# Fitting a minibinder to an acidic site on a DUF3885 protein

An aspartate on a loop, flanked by two other acidic residues, marks the binding site on our target, a DUF3885 domain-containing protein. Around it lie more carboxylates and several aromatic side chains. Facing this surface is a helical minibinder of 69 residues.

Target sequence: MSALWWSRWPDCPPIAHQLHCDRDRWVRFHSLPESKRYADTAAEYQILLERHNTVLTELFADHLVHIVTKSFVPDEGVEVFSPIDPHALNPGSRPWTRLREDDDADPGGTMHLHVSERRWKPGSVDPLLLAVADDECADVIIMDIDLRRLYHPYDGGADVILAGPQERDALKAAHADWLSTHPLGL

Starting binder sequence: SELVEYLIKLYKEDREELYKVLNIIFAMPRSSELFEKIYEELKESGNIKLARVSLRRFIRIMGGSRFYI

Predicted starting complex, target first:
Amino acid sequence: MSALWWSRWPDCPPIAHQLHCDRDRWVRFHSLPESKRYADTAAEYQILLERHNTVLTELFADHLVHIVTKSFVPDEGVEVFSPIDPHALNPGSRPWTRLREDDDADPGGTMHLHVSERRWKPGSVDPLLLAVADDECADVIIMDIDLRRLYHPYDGGADVILAGPQERDALKAAHADWLSTHPLGL
Amino acid sequence: SELVEYLIKLYKEDREELYKVLNIIFAMPRSSELFEKIYEELKESGNIKLARVSLRRFIRIMGGSRFYI
């Protein structure tokens, strides 16, 4: 899997919040009307889950997907989770790879990526999506087994990387009501 | 705020403890909203190096989607 990743994405490590480096294949959708960031009601939670599951199903249908979760281990300490262990919300996941970002201004650490494989079904990752939506974990990637289509849910929506610019434009047009009014689409 | 003053003190006096405290703060529920307030207060008070250090640690724990406007 690592060799395939670097063949597909030679300039882009598997770090979810950095996946928009190819702007021609990227689109961002917001989770809630008026770009509201966090849900406050059961109805709002249903909207954000519906938006995520709609796009995920359009990307992956009933095919096999990889689901990636991340934790951080600083050099000086024990593993740090956002308030929950994200790997616990990724059942059947196994260690995939470790990424080290060296930075002269800050003591380093290692990102640990775990991956599971499953057949995509709508609603099957709702507990993980809810944790992401409530800012309880981050850097989640859901992707096809060919590593050509990537889905990064975050606490305000999702970053979607399509297999090419035409596919991106079609998805963007299909869900124009979910786009940001921000000039850069953020 | 008392928290920001404490972080400033740790930055000057005990960098190892600073990183332990940041790891704890950033692992809390909805820490992104808390961090935005900390980051802006550090910048407004002229503590730019600490603001940058804190931002890098936050991104490693919580991801950077909030700060790529």

All structures and effects on binding described here come from computational prediction, not from laboratory experiments. Each candidate makes one or more swaps in the incumbent, the best binder so far, and is compared with it.

## 1. Position 60

Swapping arginine 60 to glutamine is predicted to improve binding. In helix 4, both residues rest against target Phe72 and make a backbone hydrogen bond to target Lys70. Glutamine gives up arginine's salt bridge to target Asp103 and, in this model, its hydrogen bond to the target's Pro107 backbone. Binder Arg56 also trades its bridge to Asp103 for a bond to the target's Asp106 backbone.

These contacts do not readily explain the gain. The candidate becomes the incumbent.

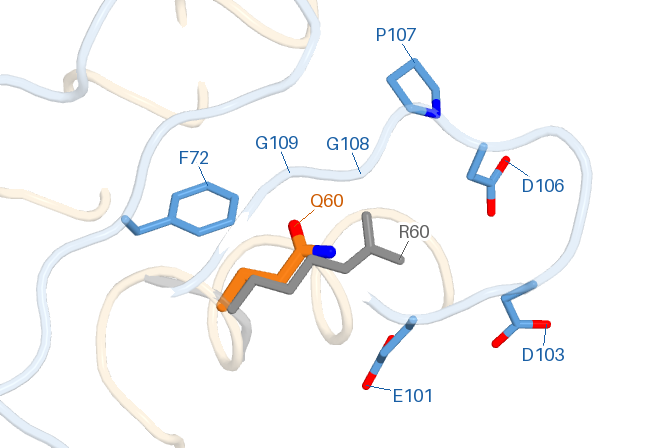
Arginine 60 (gray, old) to glutamine (orange, new), with target residues in blue, including Phe72, Asp103 and Pro107. Here and below, any dashes link polar atoms that lie close in one sampled model; some don't hold up in repeat predictions, and the text doesn't count them.

## 2. Position 30

The binder is modified by swapping arginine 30 to proline, and its predicted affinity falls sharply. From a binder loop, Arg30 lies against target Tyr38 and pairs with target Asp134. With proline, no reliable bound arrangement emerges. Proline removes the charge and restricts the backbone, and either could matter. The incumbent stays.

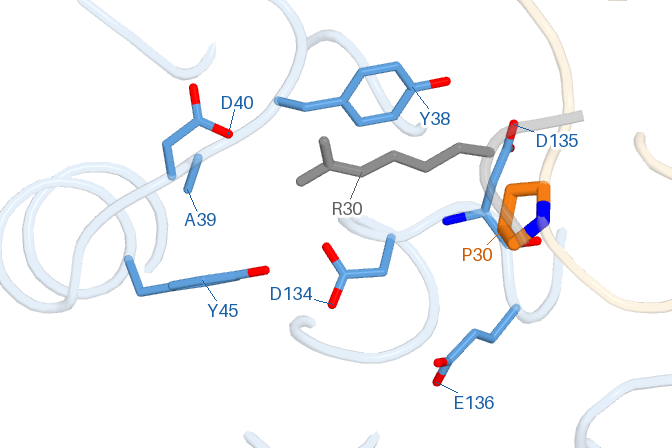
Arginine 30 to proline, overlaid on the earlier pose near target Tyr38 and Asp134.

## 3. Position 30

Modelled binding after swapping arginine 30 to methionine deteriorates greatly. Again the binder cannot be placed with confidence. Methionine is long and flexible but cannot replace the salt bridge to target Asp134. Taken with proline, it suggests that this position needs arginine's charged, hydrogen-bonding tip, and Arg30 is retained.

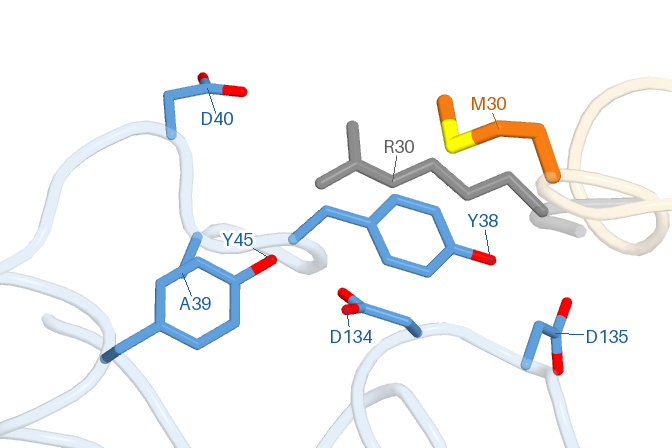
Arginine 30 to methionine, overlaid on the earlier pose near target Tyr38, Asp40 and Asp134.

## 4. Positions 31 and 65

Relative to the incumbent, a candidate swapping serine 31 to aspartate and serine 65 to threonine is expected to bind far worse. Ser31, in helix 3, grazes target Asp135. Ser65, in the binder's tail, touches target Tyr154 and bonds through its backbone to target Arg28.

The candidate has no dependable pose and is dropped. Aspartate might repel the acidic loop, or threonine's methyl group might crowd the tail, but the effects cannot be separated.

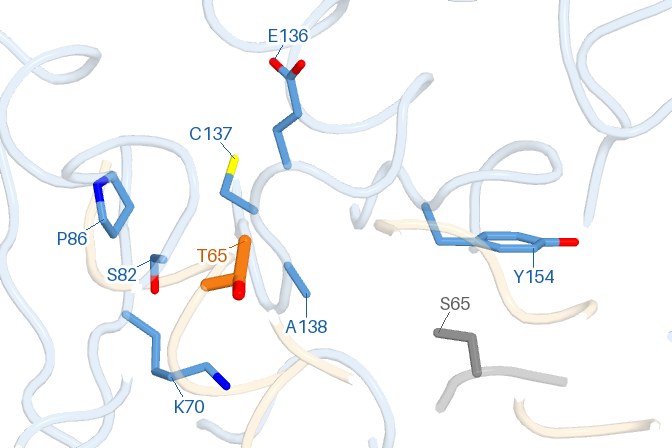
Serine 65 to threonine, overlaid on the earlier pose near target Lys70, Ala138 and Tyr154.

## 5. Positions 16 and 31

Swapping glutamate 16 to lysine and serine 31 to alanine improves computed binding. Position 16, in helix 2, makes no lasting target contact with either side chain. Ala31 brushes target Asp135, as serine does, and also target Tyr38, while binder Pro29 loses contact with target Pro83.

A less negative binder may suit an acidic target, but the contacts offer no clear cause. Both swaps are carried forward.

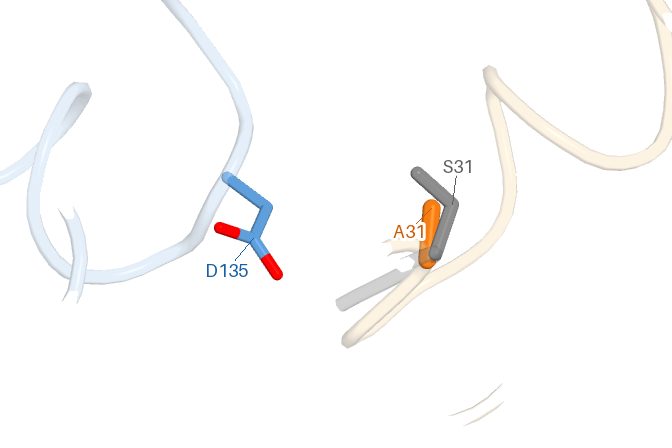
Serine 31 to alanine beside target Asp135.

## 6. Positions 19, 30 and 61

The candidate swaps tyrosine 19 to arginine, arginine 30 to tyrosine and isoleucine 61 to valine, and its predicted affinity falls steeply. In the incumbent, Tyr19 of helix 2 leans on target Pro107, and the backbone of Ile61 bonds to target Lys70. Arg30 here engages the target's Tyr38, Ala39 and Asp40.

The candidate docks differently: Arg19 pairs with target Asp135, Tyr30 finds no stable partner, and Val61 only skims target Leu186. Losing Arg30 plausibly contributes, although no swap is isolated. None is kept.

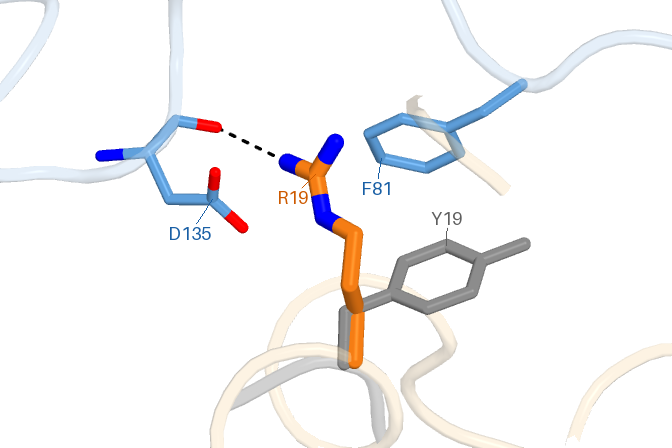
Tyrosine 19 to arginine near target Phe81 and Asp135, with the old binder overlaid on the new pose.

## 7. Position 61

Predicted binding after swapping isoleucine 61 to tryptophan deteriorates severely. Ile61 holds the backbone of helix 4 within hydrogen-bonding distance of target Lys70, whereas the tryptophan version yields no trustworthy pose. The indole ring is probably too bulky for so close an approach. Isoleucine stays.

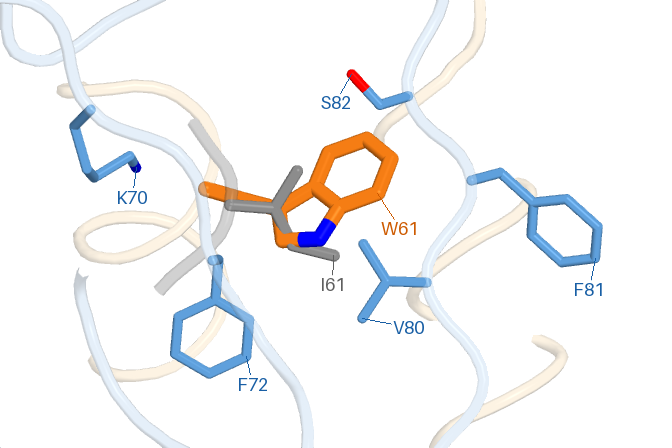
Isoleucine 61 to tryptophan among target Lys70, Phe72, Val80 and Phe81.

## 8. Position 36

Compared with the incumbent, the candidate swapping glutamate 36 to glutamine is expected to bind worse. Glu36, in helix 3, forms a salt bridge with target Arg37, while glutamine makes no persistent contact. Because the two side chains are nearly the same shape, charge is the likely cause: even an acidic site can offer a basic partner. Glu36 remains.

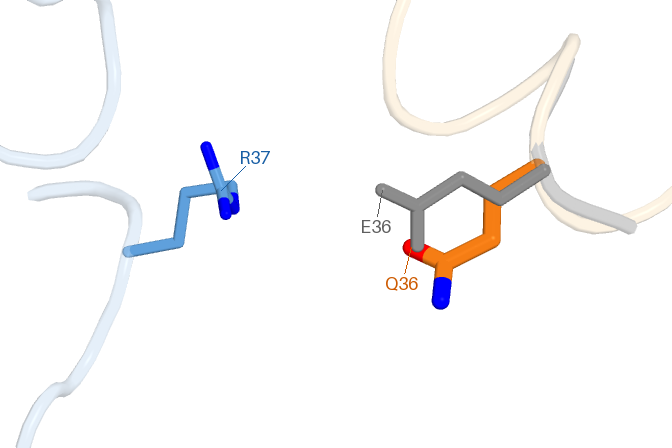
Glutamate 36 to glutamine beside target Arg37.

## 9. Position 19

Swapping tyrosine 19 to arginine, now alone, greatly weakens predicted binding. Tyrosine's ring sits against target Pro107, but arginine contacts target Glu76 instead, and the binder shifts. Binder Arg30 loses its bonds to target Ala39 and Asp40, and binder Gly63 its bond to target His17.

Aromatic rings pack well on proline, and this pairing may help to align the wider interface. The swap is discarded.

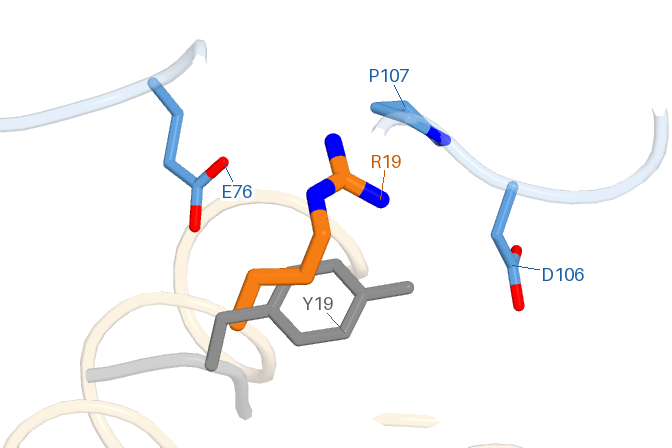
Tyrosine 19 to arginine near target Glu76, Asp106 and Pro107.

## 10. Position 1

The binder is altered by swapping serine 1 to asparagine, and its computed affinity holds roughly steady. Neither residue at this end of the chain keeps contact with the target, so little effect is to be expected. The incumbent is unchanged.

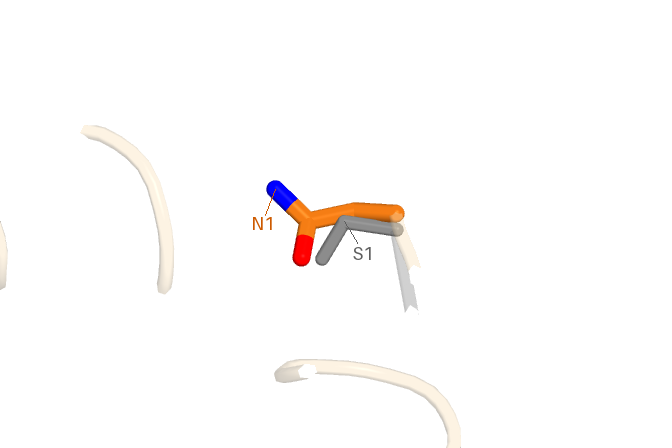
Serine 1 to asparagine, with no target residue near enough to draw.

## 11. Position 60

Modelled binding after swapping glutamine 60 to lysine deteriorates sharply. Lysine preserves the contacts with target Lys70 and Phe72, but lacks the hydrogen bond that glutamine makes to the target's Pro107 backbone in the current incumbent.

Since arginine also trails glutamine, a neutral amide seems to fit better than a long, positive side chain, despite the nearby acids. Gln60 is kept.

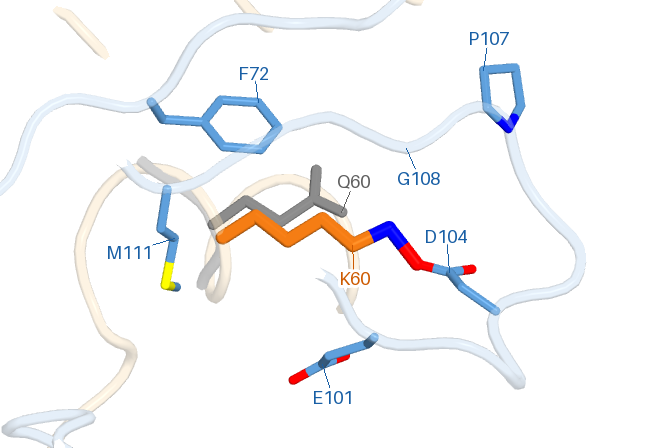
Glutamine 60 to lysine near target Phe72, Glu101 and Pro107.

## 12. Position 53

Relative to the incumbent, the candidate swapping valine 53 to serine is predicted to bind better. Valine, in helix 4, makes only glancing contact with target Asp106 and Pro107, whereas serine hydrogen-bonds to that aspartate. Binder Arg56 also settles against it, and binder Ala27 against target Phe81.

A hydroxyl is probably a better neighbour for this acidic loop than valine's methyl groups. This candidate takes over as incumbent.

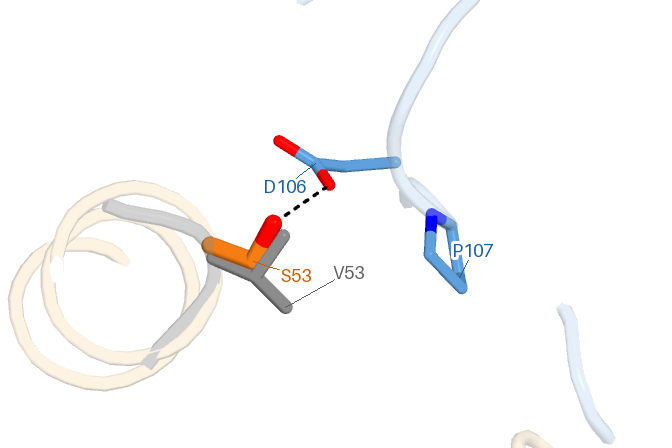
Valine 53 to serine beside target Asp106 and Pro107.

## 13. Position 66

Swapping arginine 66 to lysine is predicted to weaken binding. Both tail residues pair with target Asp155 and lie near the like charge of target Arg37. Only arginine also packs against the target's Arg37 and Tyr154 and bonds to its Asp155 backbone. Among mixed changes elsewhere, binder Ala31 gains a bond to target Asp135, and binder Arg30 loses its bridge to target Asp40.

The flat guanidinium group appears to supply more than charge. Arg66 stays.

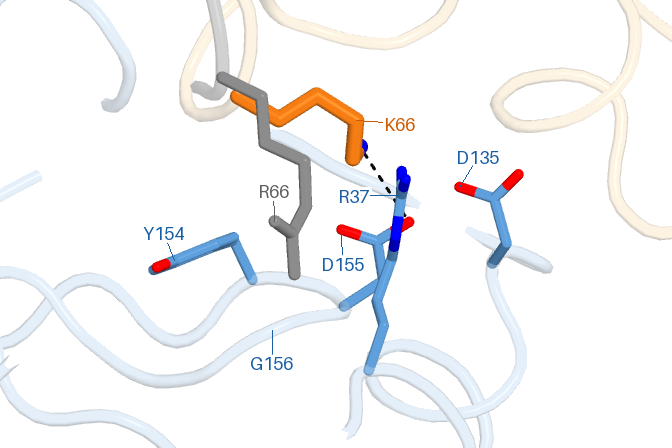
Arginine 66 to lysine among target Arg37, Tyr154 and Asp155.

## 14. Positions 27, 60 and 63

The candidate swaps alanine 27 to tryptophan, glutamine 60 to isoleucine and glycine 63 to glutamine, and its modelled affinity drops a long way. In the incumbent, Ala27 of helix 2 touches target Phe81, Gln60 meets target Lys70 and Phe72, and the backbone of Gly63 bonds to target His17.

No convincing pose survives the swaps. Added bulk may be responsible, but the blame cannot be divided, and all are dropped.

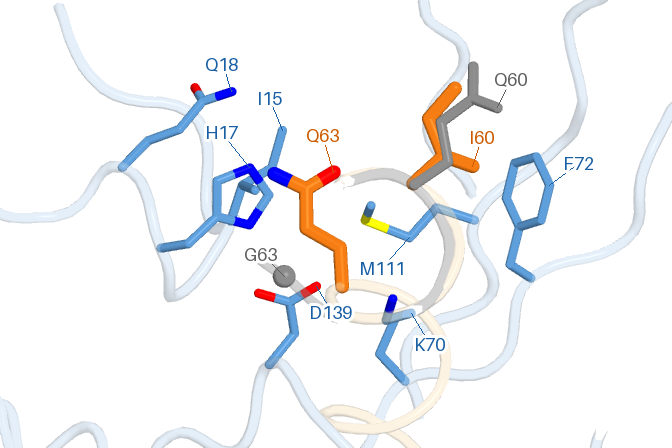
Glutamine 60 to isoleucine and glycine 63 to glutamine, overlaid on the earlier pose near target His17, Lys70 and Phe72.

## 15. Position 63

Computed binding after swapping glycine 63 to lysine deteriorates greatly. Gly63 bonds to target His17 from the loop just beyond helix 4, and with lysine the binder's placement becomes uncertain. The loop may need glycine's backbone freedom, or may lack room for a side chain. Either reading also fits the preceding candidate. Glycine remains.

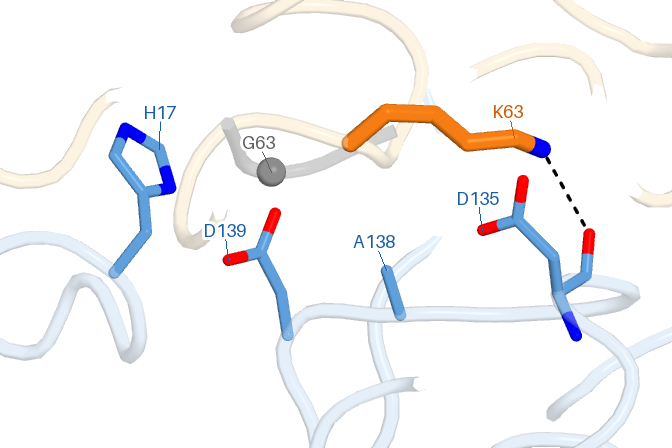
Glycine 63 to lysine near target His17, Asp135 and Asp139.

## 16. Positions 27, 62 and 68

Against the incumbent, a candidate swapping alanine 27 to serine, methionine 62 to lysine and tyrosine 68 to phenylalanine is expected to bind better. Ser27 gives up alanine's contact with target Phe81. In helix 4, Met62 merely rests on target Asp135, whereas lysine adds a salt bridge and a hydrogen bond to its backbone. In the tail, Phe68 loses tyrosine's hydrogen bonds to target Arg28 and Asp159, keeps contact with target His20 and Leu186, and gains target Trp26.

Binder Arg30 acquires bonds to target Tyr45 and Asp134, although binder Asn23, Ser32 and Glu33 lose contacts. The new charge pair is an attractive explanation, but no swap is tested alone. All are kept.

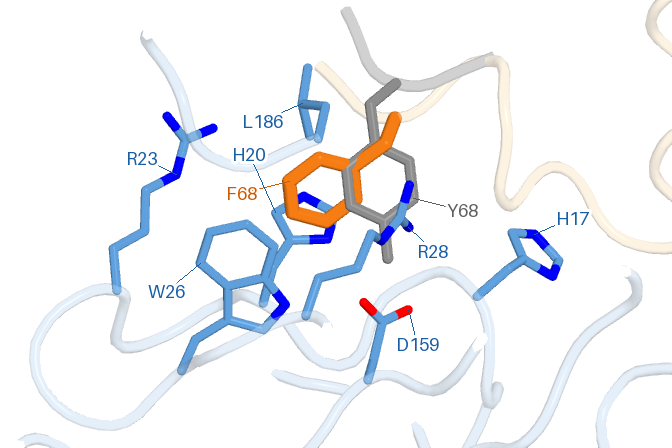
Tyrosine 68 to phenylalanine among target His20, Trp26, Arg28 and Leu186.

## What the target asks of a binder

Candidate 16 is the best overall. It is predicted to bind far better than the starting design, and its interface is modelled with confidence.

Final binder sequence: SELVEYLIKLYKEDRKELYKVLNIIFSMPRASELFEKIYEELKESGNIKLARSSLRRFIQIKGGSRFFI

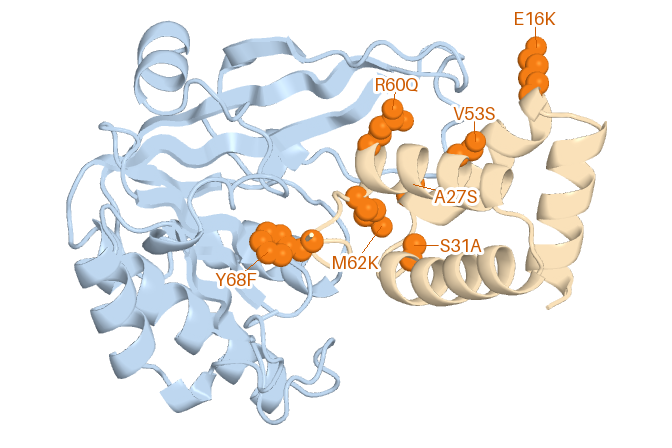
The final complex, with the target pale blue, the binder pale orange and side chains that differ from the start as orange spheres.

The predictions favor charges with specific partners: binder Arg30 with target Asp40 and Asp134, binder Glu36 with target Arg37 and, less certainly, binder Lys62 with target Asp135, the central aspartate. Position 66 prefers arginine to lysine. Binder Arg56 and Arg57 also form salt bridges, though neither is varied.

Along helix 4, the models favor a small hydroxyl at 53, a neutral amide at 60 and isoleucine at 61. Elsewhere they favor tyrosine at 19 against target Pro107 and glycine at 63, and they accommodate either tyrosine or phenylalanine at 68.

The changes they disfavor are removing the charge at 30 or 36, placing a positive charge at 19 or 60, and adding bulk at 61 or 63. On this acidic target, a positive side chain is not expected to help by its charge alone, because it must also fit its position.